The starting design is a helical minibinder of 93 residues, set against a fibronectin type III domain-containing protein from Bacillus.

Starting binder: SLLERQILAAVRKALRIARSKTLSGKEKKKQVITILQKLVAKIKKAPGPKNYNLYNIVNNYLQAIKEMADDDEKGLRDAVEELLAVVRAAIRQ

Target: MKITLATIPNAPQNLQLENASENEITISWSPVEEATSYDVYRSGKKITNTTETTHTSTGLNPDVQYTFAVVAINDVGESEKSESLVTRTTKSAG

The predicted pose of the binder on its target:
Amino acid sequence: MKITLATIPNAPQNLQLENASENEITISWSPVEEATSYDVYRSGKKITNTTETTHTSTGLNPDVQYTFAVVAINDVGESEKSESLVTRTTKSAG
Amino acid sequence: SLLERQILAAVRKALRIARSKTLSGKEKKKQVITILQKLVAKIKKAPGPKNYNLYNIVNNYLQAIKEMADDDEKGLRDAVEELLAVVRAAIRQ
């Protein structure tokens, strides 16, 4: 019988920009083994909770900087926030 | 530059307010919003791509903060802390 104390997750790592358009940004991060879900933050606000390791923000303004961070969550609690990822939407196709 | 020092001073003031032990969450949010609204207006008048980027950074956090619940004191504090870090980095570019 294994006796293991549950712990909060480690902070997510390797946040990456997957794609940017004039109104959308897609990011990804490495899975956190102890996490059951993730809170995604954009410019300081929690905008969603997801069980996936990707997020697509929509309805964004063109040619604007957006900063993302992610928190891993399990039944015990929340990790620290990841390192921030600075992104930018593209200019309007004009 | 003078504008860049003013940006840092304003965000630092907002952080002191967000960390206040005497203000209610609603009053913290209100005062932070007032500071950032004035700051956004000031940056918007300044020309150039660096200042346009600084405007967008501060304005995005301002809009996110306006959407927060009044009692989300941790969220407000975290947002202003992140804003300070992001702005400092952007100024050094």
């Amino acid at each position: 019988m294994k006796i293991t104390l549950a712990t909060i997750p480690n902070a997510p790592q390797n946040l990456q920009l997957e794609n940017a358009s004039e109104n959308e940004i897609t990011i990804s991060w490495s899975p956190v083994e102890e996490a059951t879900s993730y809170d995604v933050y954009r410019s300081g606000k929690k905008i969603t909770n997801t069980t996936e390791t990707t997020h697509t923000s929509t309805g964004l303004n063109p040619d604007v900087q957006y900063t993302f961070a992610v928190v891993a969550i399990n039944d015990v609690g929340e990790s620290e926030k990841s390192e921030s990822l600075v992104t930018r939407t593209t200019k309007s196709a004009g | 530059s003078l504008l860049e020092r003013q940006i840092l001073a304003a965000v630092r003031k907002a952080l002191r307010i967000a960390r206040s032990k005497t203000l209610s969450g609603k009053e913290k949010k209100k005062q932070v919003i007032t500071i950032l609204q004035k700051l956004v207006a000031k940056i918007k008048k300044a020309p150039g791509p660096k200042n346009y980027n600084l405007y967008n950074i501060v304005n995005n956090y301002l809009q996110a903060i306006k959407e927060m619940a009044d009692d989300d004191e941790k969220g407000l504090r975290d947002a202003v802390e992140e804003l300070l870090a992001v702005v400092r980095a952007a100024i050094r570019q």

The binder leans mainly on its third helix. Asn56 rests against target Val64 and Ile57 against target Gln65, whose backbone forms a hydrogen bond with binder Asn60. Binder Tyr61 covers target Ser43 and Gly44, and binder Glu67 makes a salt bridge with target Lys45. From the fourth helix, Ala79 meets target Gly44. All structures and binding effects described here are computed predictions, not laboratory measurements.

Each trial alters the baseline, meaning the best design so far.

Can you tell me whether serine in place of Asp78, with phenylalanine in place of Ala79, makes a weaker or a stronger binder?

Prediction: A much weaker one. In the baseline's fourth helix, Asp78 only grazes target Lys81, while Ala79 sits against target Gly44. The variant has no reliable placement. A phenyl ring may be too bulky there, but the two substitutions cannot be judged separately.

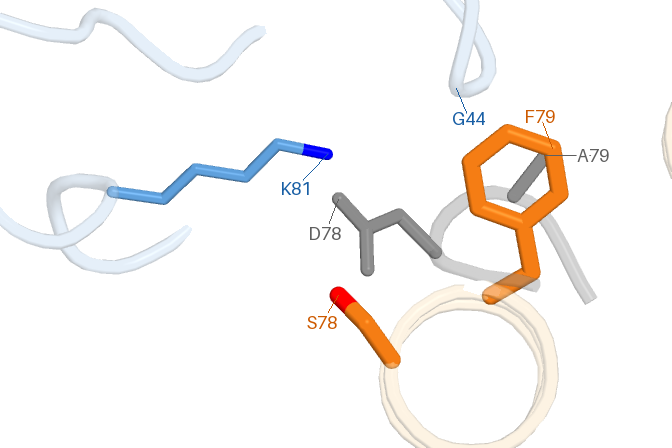
Serine in place of Asp78 and phenylalanine in place of Ala79 near target Gly44 and Lys81, with old side chains gray, new ones orange and target residues blue. Only one of the repeated predictions is pictured each time, with dashes for its possible hydrogen bonds; only those that persist from model to model count as bonds in the text.

Is serine in place of Ala64 an upgrade or a downgrade?

Prediction: A large upgrade, and the new baseline. On the third helix, alanine hardly reaches target Ser43 and Lys45. Serine hydrogen-bonds to the Ser43 backbone and packs against Lys45. Its hydroxyl probably satisfies an exposed backbone group while adding little bulk.

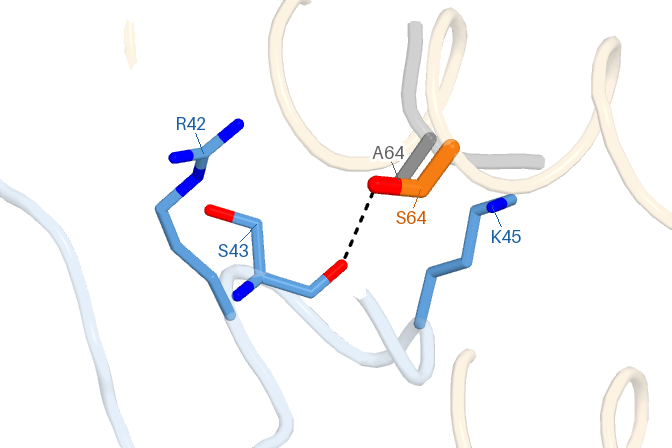
Serine in place of Ala64, with target Arg42, Ser43 and Lys45.

Does glycine in place of Ser64 make the association more or less stable?

Prediction: Far less stable. The hydrogen bond to target Ser43 disappears, and only a faint contact with target Lys45 remains. Glycine's flexibility may also loosen the helix.

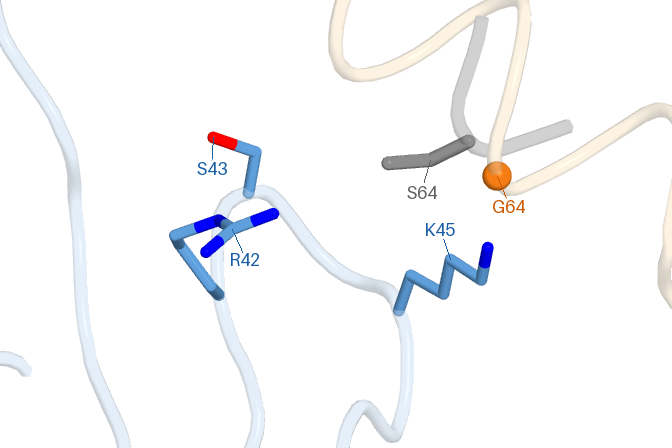
Glycine in place of Ser64, with target Arg42, Ser43 and Lys45.

Suppose we put phenylalanine in place of Tyr61. What happens to binding?

Prediction: It weakens sharply. Both rings lie on target Ser43 and Gly44, so those contacts do not explain the loss. Elsewhere, binder Glu82 trades a hydrogen bond to the target's Gly44 backbone for a salt bridge with target Lys81 and a hydrogen bond to target Ser84. The tyrosine hydroxyl may help organize this polar neighborhood.

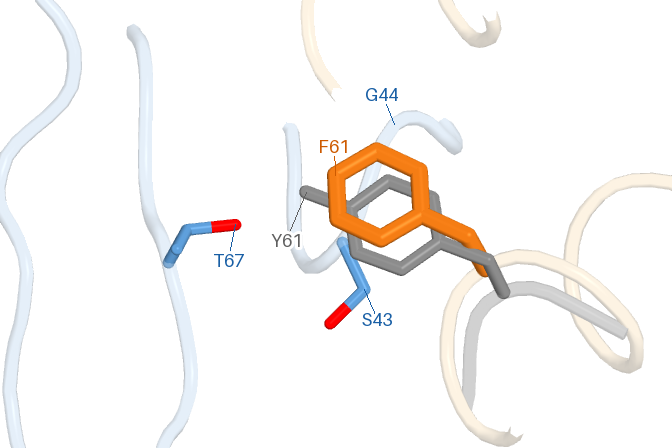
Phenylalanine in place of Tyr61, with target Ser43, Gly44 and Thr67.

Can you explain what leucine in place of Asn60 does to binding?

Prediction: It enhances binding, and leucine joins the baseline. This third-helix position gives up its hydrogen bond to the target's Gln65 backbone and packs against target Tyr66. Binder Glu82 also gains contact with target Thr67 and a hydrogen bond to target Ser84. Burying a nonpolar side chain against tyrosine plausibly outweighs a hydrogen bond for which water competes.

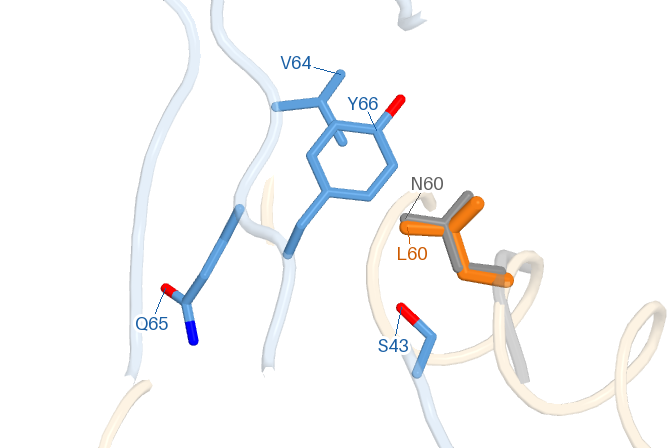
Leucine in place of Asn60, with target Ser43, Val64, Gln65 and Tyr66.

What do lysine in place of Tyr52 and aspartate in place of Asn53 do to the strength of the complex?

Prediction: They strengthen it, and both are carried forward. On the third helix, position 52 has no lasting target contact before or after. At position 53, a hydrogen bond to target Arg88 becomes a salt bridge. Charge pairing is a plausible explanation, though neither substitution is tested alone.

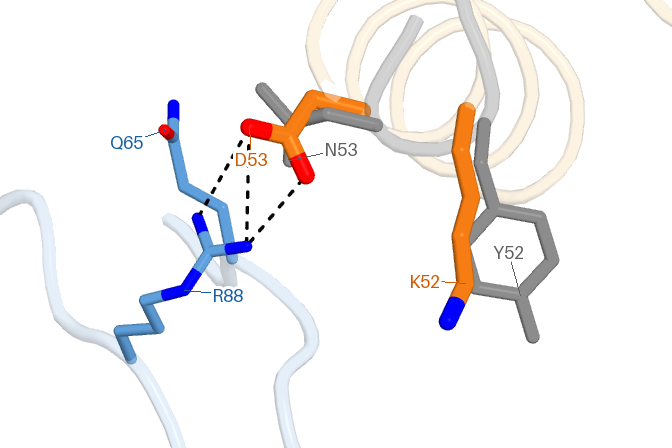
Lysine in place of Tyr52 and aspartate in place of Asn53, with target Gln65 and Arg88.

Would you say threonine in place of Tyr61 makes a weaker or a stronger binder?

Prediction: A far weaker one. Without the ring over target Ser43 and Gly44, no convincing bound arrangement emerges. Threonine is probably too short to cover that loop, and its branched side chain suits helices poorly.

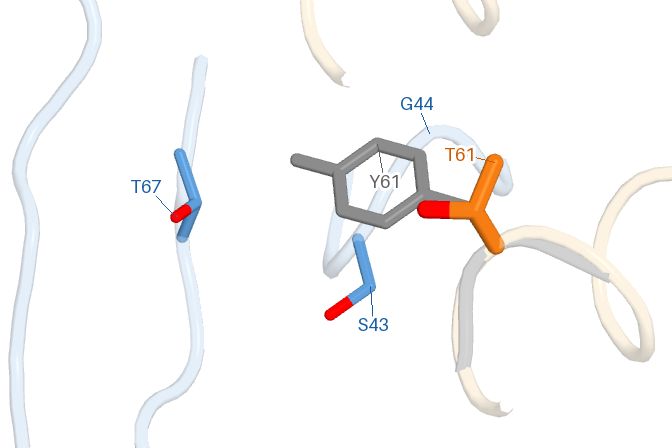
Threonine in place of Tyr61, laid onto the baseline's pose, with target Ser43, Gly44 and Thr67.

For binding, is leucine in place of Ala79 an upgrade or a downgrade?

Prediction: A downgrade. Leucine still touches target Gly44, as alanine does, but nearby binder Glu82 loses its contacts with target Thr67 and Ser84. The larger side chain may nudge the fourth helix away.

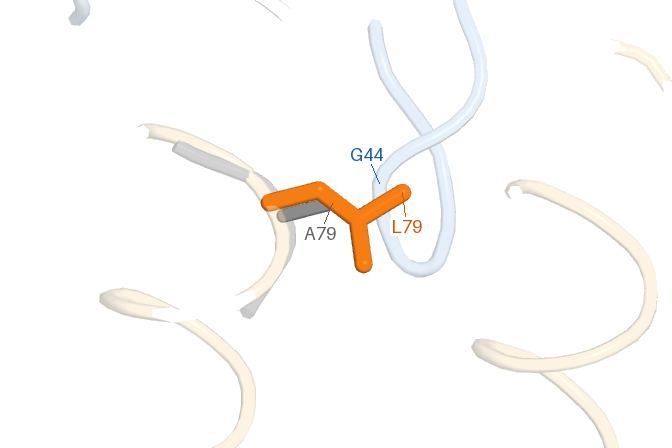
Leucine in place of Ala79, with target Gly44.

Does glutamine in place of Tyr61, together with tyrosine in place of Ser64, change the stability of the association?

Prediction: Yes, it becomes much less stable, and the binder sits differently. The old residues engage the target's Ser43 to Lys45 stretch. Now Gln61 hydrogen-bonds to target Gln65, and Tyr64 lies against target Gln65 and Val86. These new contacts apparently cannot replace the original fit.

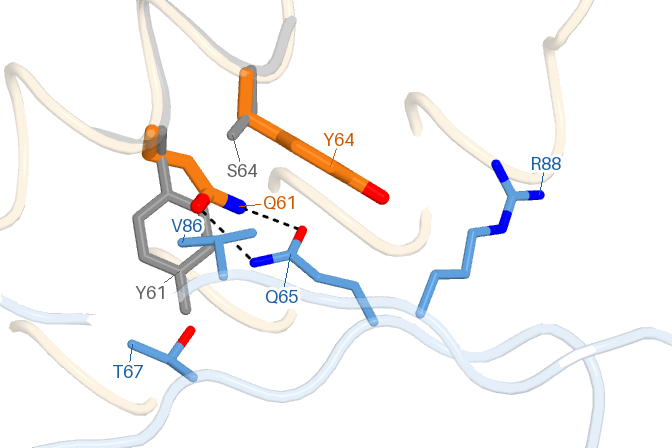
Glutamine in place of Tyr61 and tyrosine in place of Ser64, the old binder laid onto the new pose, with target Gln65, Thr67, Val86 and Arg88.

Suppose the binder has alanine in place of Glu82. How does binding respond?

Prediction: It drops greatly. From the fourth helix, glutamate lies against target Thr67 and hydrogen-bonds to target Ser84. With alanine, the binder's placement becomes uncertain, suggesting that reach and a polar tip matter here.

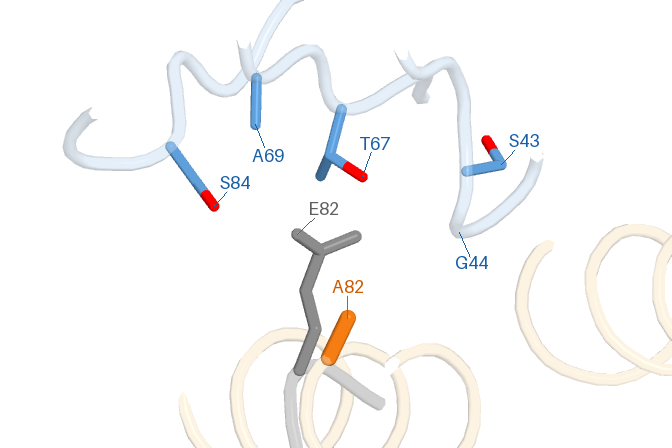
Alanine in place of Glu82, with target Ser43, Gly44, Thr67, Ala69 and Ser84.

How does glutamine in place of Tyr61, on its own, affect binding?

Prediction: It severely impairs binding. The ring on target Ser43 and Gly44 is gone, and no dependable pose is found even with binder Ser64 intact. Polarity alone seems a poor replacement for tyrosine's broad, flat surface.

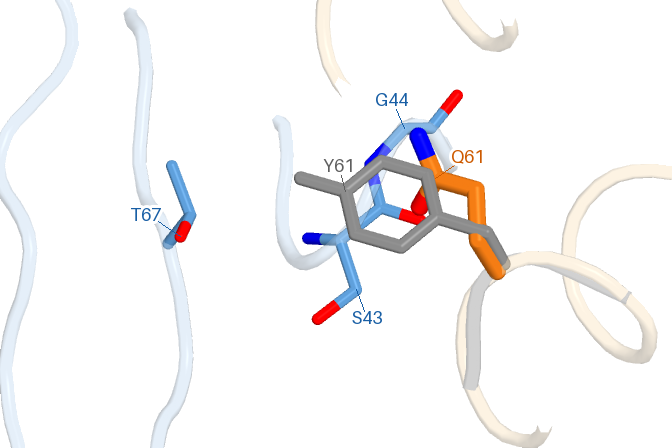
Glutamine in place of Tyr61, laid onto the baseline's pose, with target Ser43, Gly44 and Thr67.

What does alanine in place of Leu60 do to the strength of the complex?

Prediction: It weakens it greatly. Packing against target Tyr66 gives way to a glancing contact with target Ser43, and binder Glu82 loses its hydrogen bond to target Ser84. Alanine is nonpolar too, but presumably too small to fill the space.

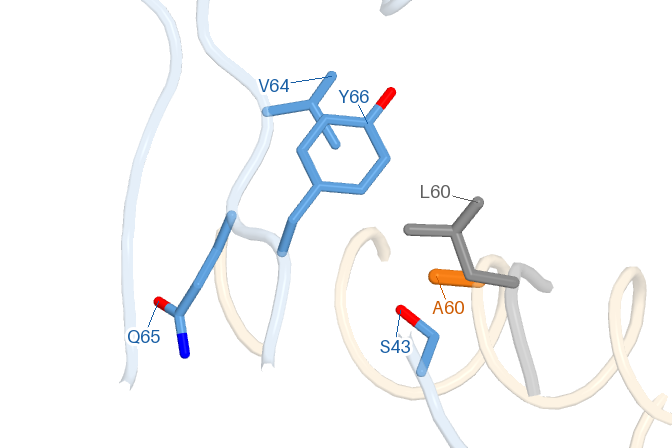
Alanine in place of Leu60, with target Ser43, Val64, Gln65 and Tyr66.

Can you tell me whether alanine in place of Leu60, with tryptophan in place of Tyr61, makes a stronger or a weaker binder?

Prediction: A much weaker one than the baseline. Ala60 again leaves target Tyr66 and just brushes target Ser43. Trp61 keeps tyrosine's contacts with target Ser43 and Gly44 and adds Thr67, which binder Glu82 no longer packs against. The larger ring does not make up for the missing leucine, though its effect alone is unknown.

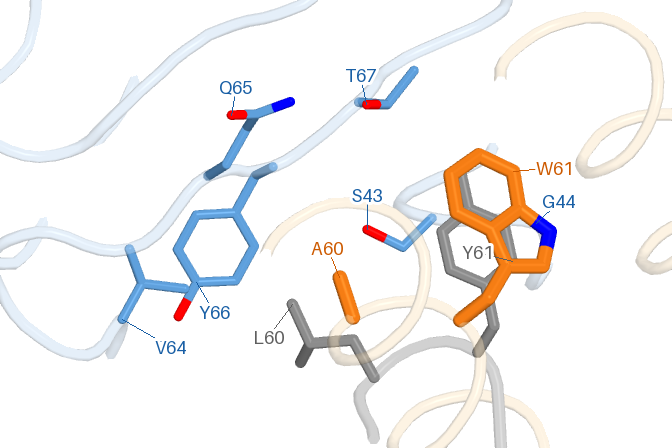
Alanine in place of Leu60 and tryptophan in place of Tyr61, with target Ser43, Gly44, Tyr66 and Thr67.

Is glycine in place of Glu67, with glutamate in place of Ala79, an upgrade or a downgrade?

Prediction: A large downgrade, with no trustworthy placement. Glycine cannot keep the salt bridge to target Lys45, and glutamate brings bulk and charge to where alanine meets target Gly44. Either or both could be responsible.

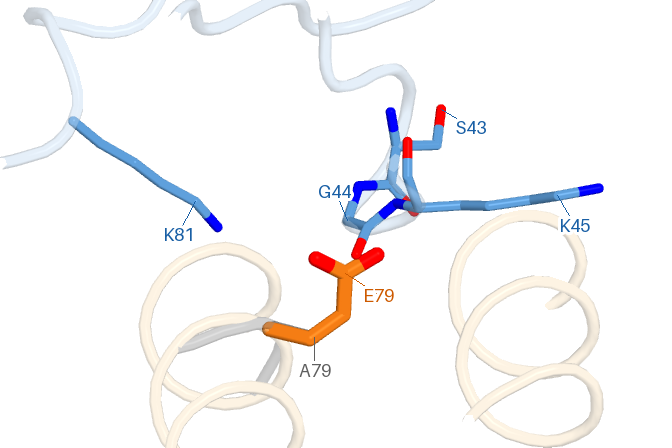
Glutamate in place of Ala79, laid onto the baseline's pose, with target Ser43, Gly44, Lys45 and Lys81.

Do serines in place of Leu60 and Glu82 make the association more or less stable?

Prediction: Much less stable. Position 60 exchanges packing against target Tyr66 for a hydrogen bond to target Ser43. Ser82 scarcely reaches target Thr67 and Ser84, both of which glutamate engages. Shorter side chains probably leave the interface underfilled, though each one's share is unclear.

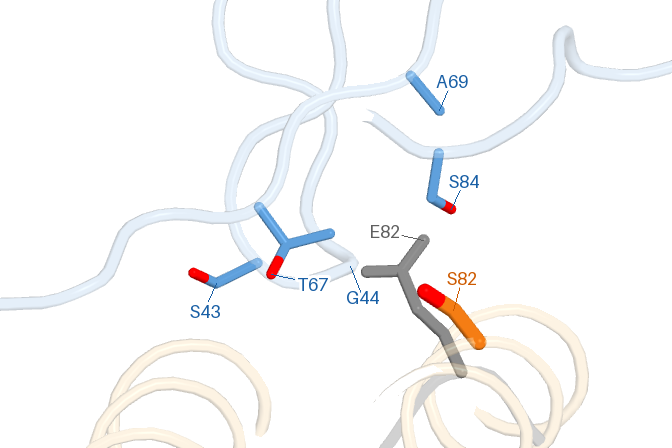
Serine in place of Glu82, with target Ser43, Gly44, Thr67, Ala69 and Ser84.

Suppose we introduce valine in place of Ser64. What becomes of binding?

Prediction: It falls steeply, and the binder finds no clear seat. Valine lacks the hydroxyl that bonds to the target's Ser43 backbone, and its branches may crowd the spot beside target Lys45.

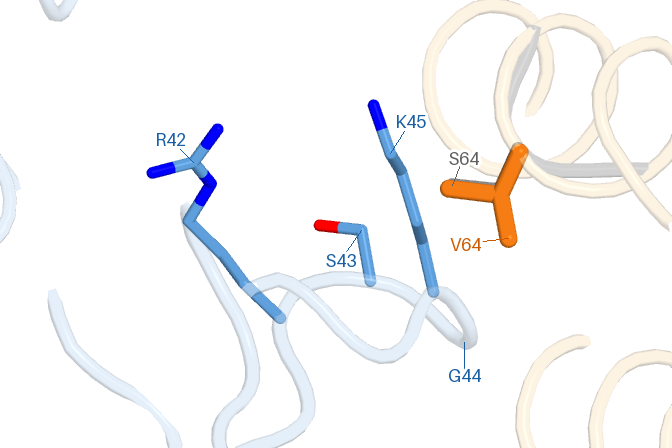
Valine in place of Ser64, laid onto the baseline's pose, with target Arg42, Ser43, Gly44 and Lys45.

Can you explain what aspartates in place of Ser64 and Glu67 do to binding?

Prediction: They impair it badly, leaving the pose uncertain. Although target Lys45 is positive, negative charge nearby seems insufficient. Charged Asp64 cannot donate a side-chain hydrogen bond to the target's Ser43 backbone as serine can, and Asp67 may be too short to keep glutamate's salt bridge. This trial does not separate the two effects.

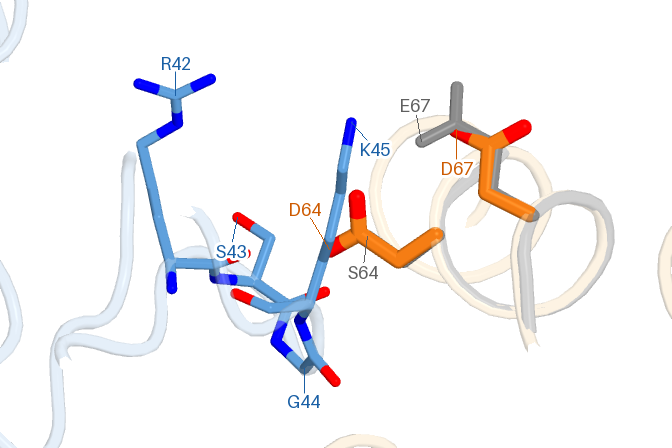
Aspartates in place of Ser64 and Glu67, laid onto the baseline's pose, with target Arg42, Ser43, Gly44 and Lys45.

The best design overall carries Lys52, Asp53, Leu60 and Ser64. It is predicted to bind far better than the starting design, with a confidently modelled interface.

Final binder: SLLERQILAAVRKALRIARSKTLSGKEKKKQVITILQKLVAKIKKAPGPKNKDLYNIVNLYLQSIKEMADDDEKGLRDAVEELLAVVRAAIRQ

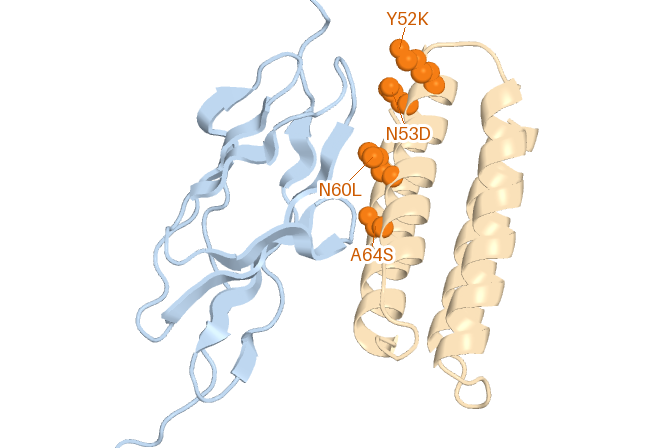
The final complex, with the target pale blue, the binder pale orange and side chains that differ from the start as orange spheres.

So what does this target want from a binder? On the third helix, the predictions favor a sizeable nonpolar residue, leucine, at position 60 against target Tyr66, and tyrosine, with both ring and hydroxyl, at 61 over target Ser43 and Gly44. At 64 they favor a small hydrogen-bonding serine facing the target's Ser43 backbone. Binder Asp53 and Glu67 flank this core, pairing with target Arg88 and Lys45, although their support comes only from combined substitutions.

On the fourth helix, the predictions favor a small alanine at 79 against target Gly44 and a long, polar glutamate at 82 reaching target Thr67 and Ser84. Binder Asn56, Ile57 and Val86 also rest against target Val64, Gln65 and Thr67 respectively, but no trial varies them.

The predictions argue against shrinking binder positions 60 or 82, enlarging 79, stripping Tyr61 of its ring or hydroxyl, or giving up the hydroxyl of Ser64.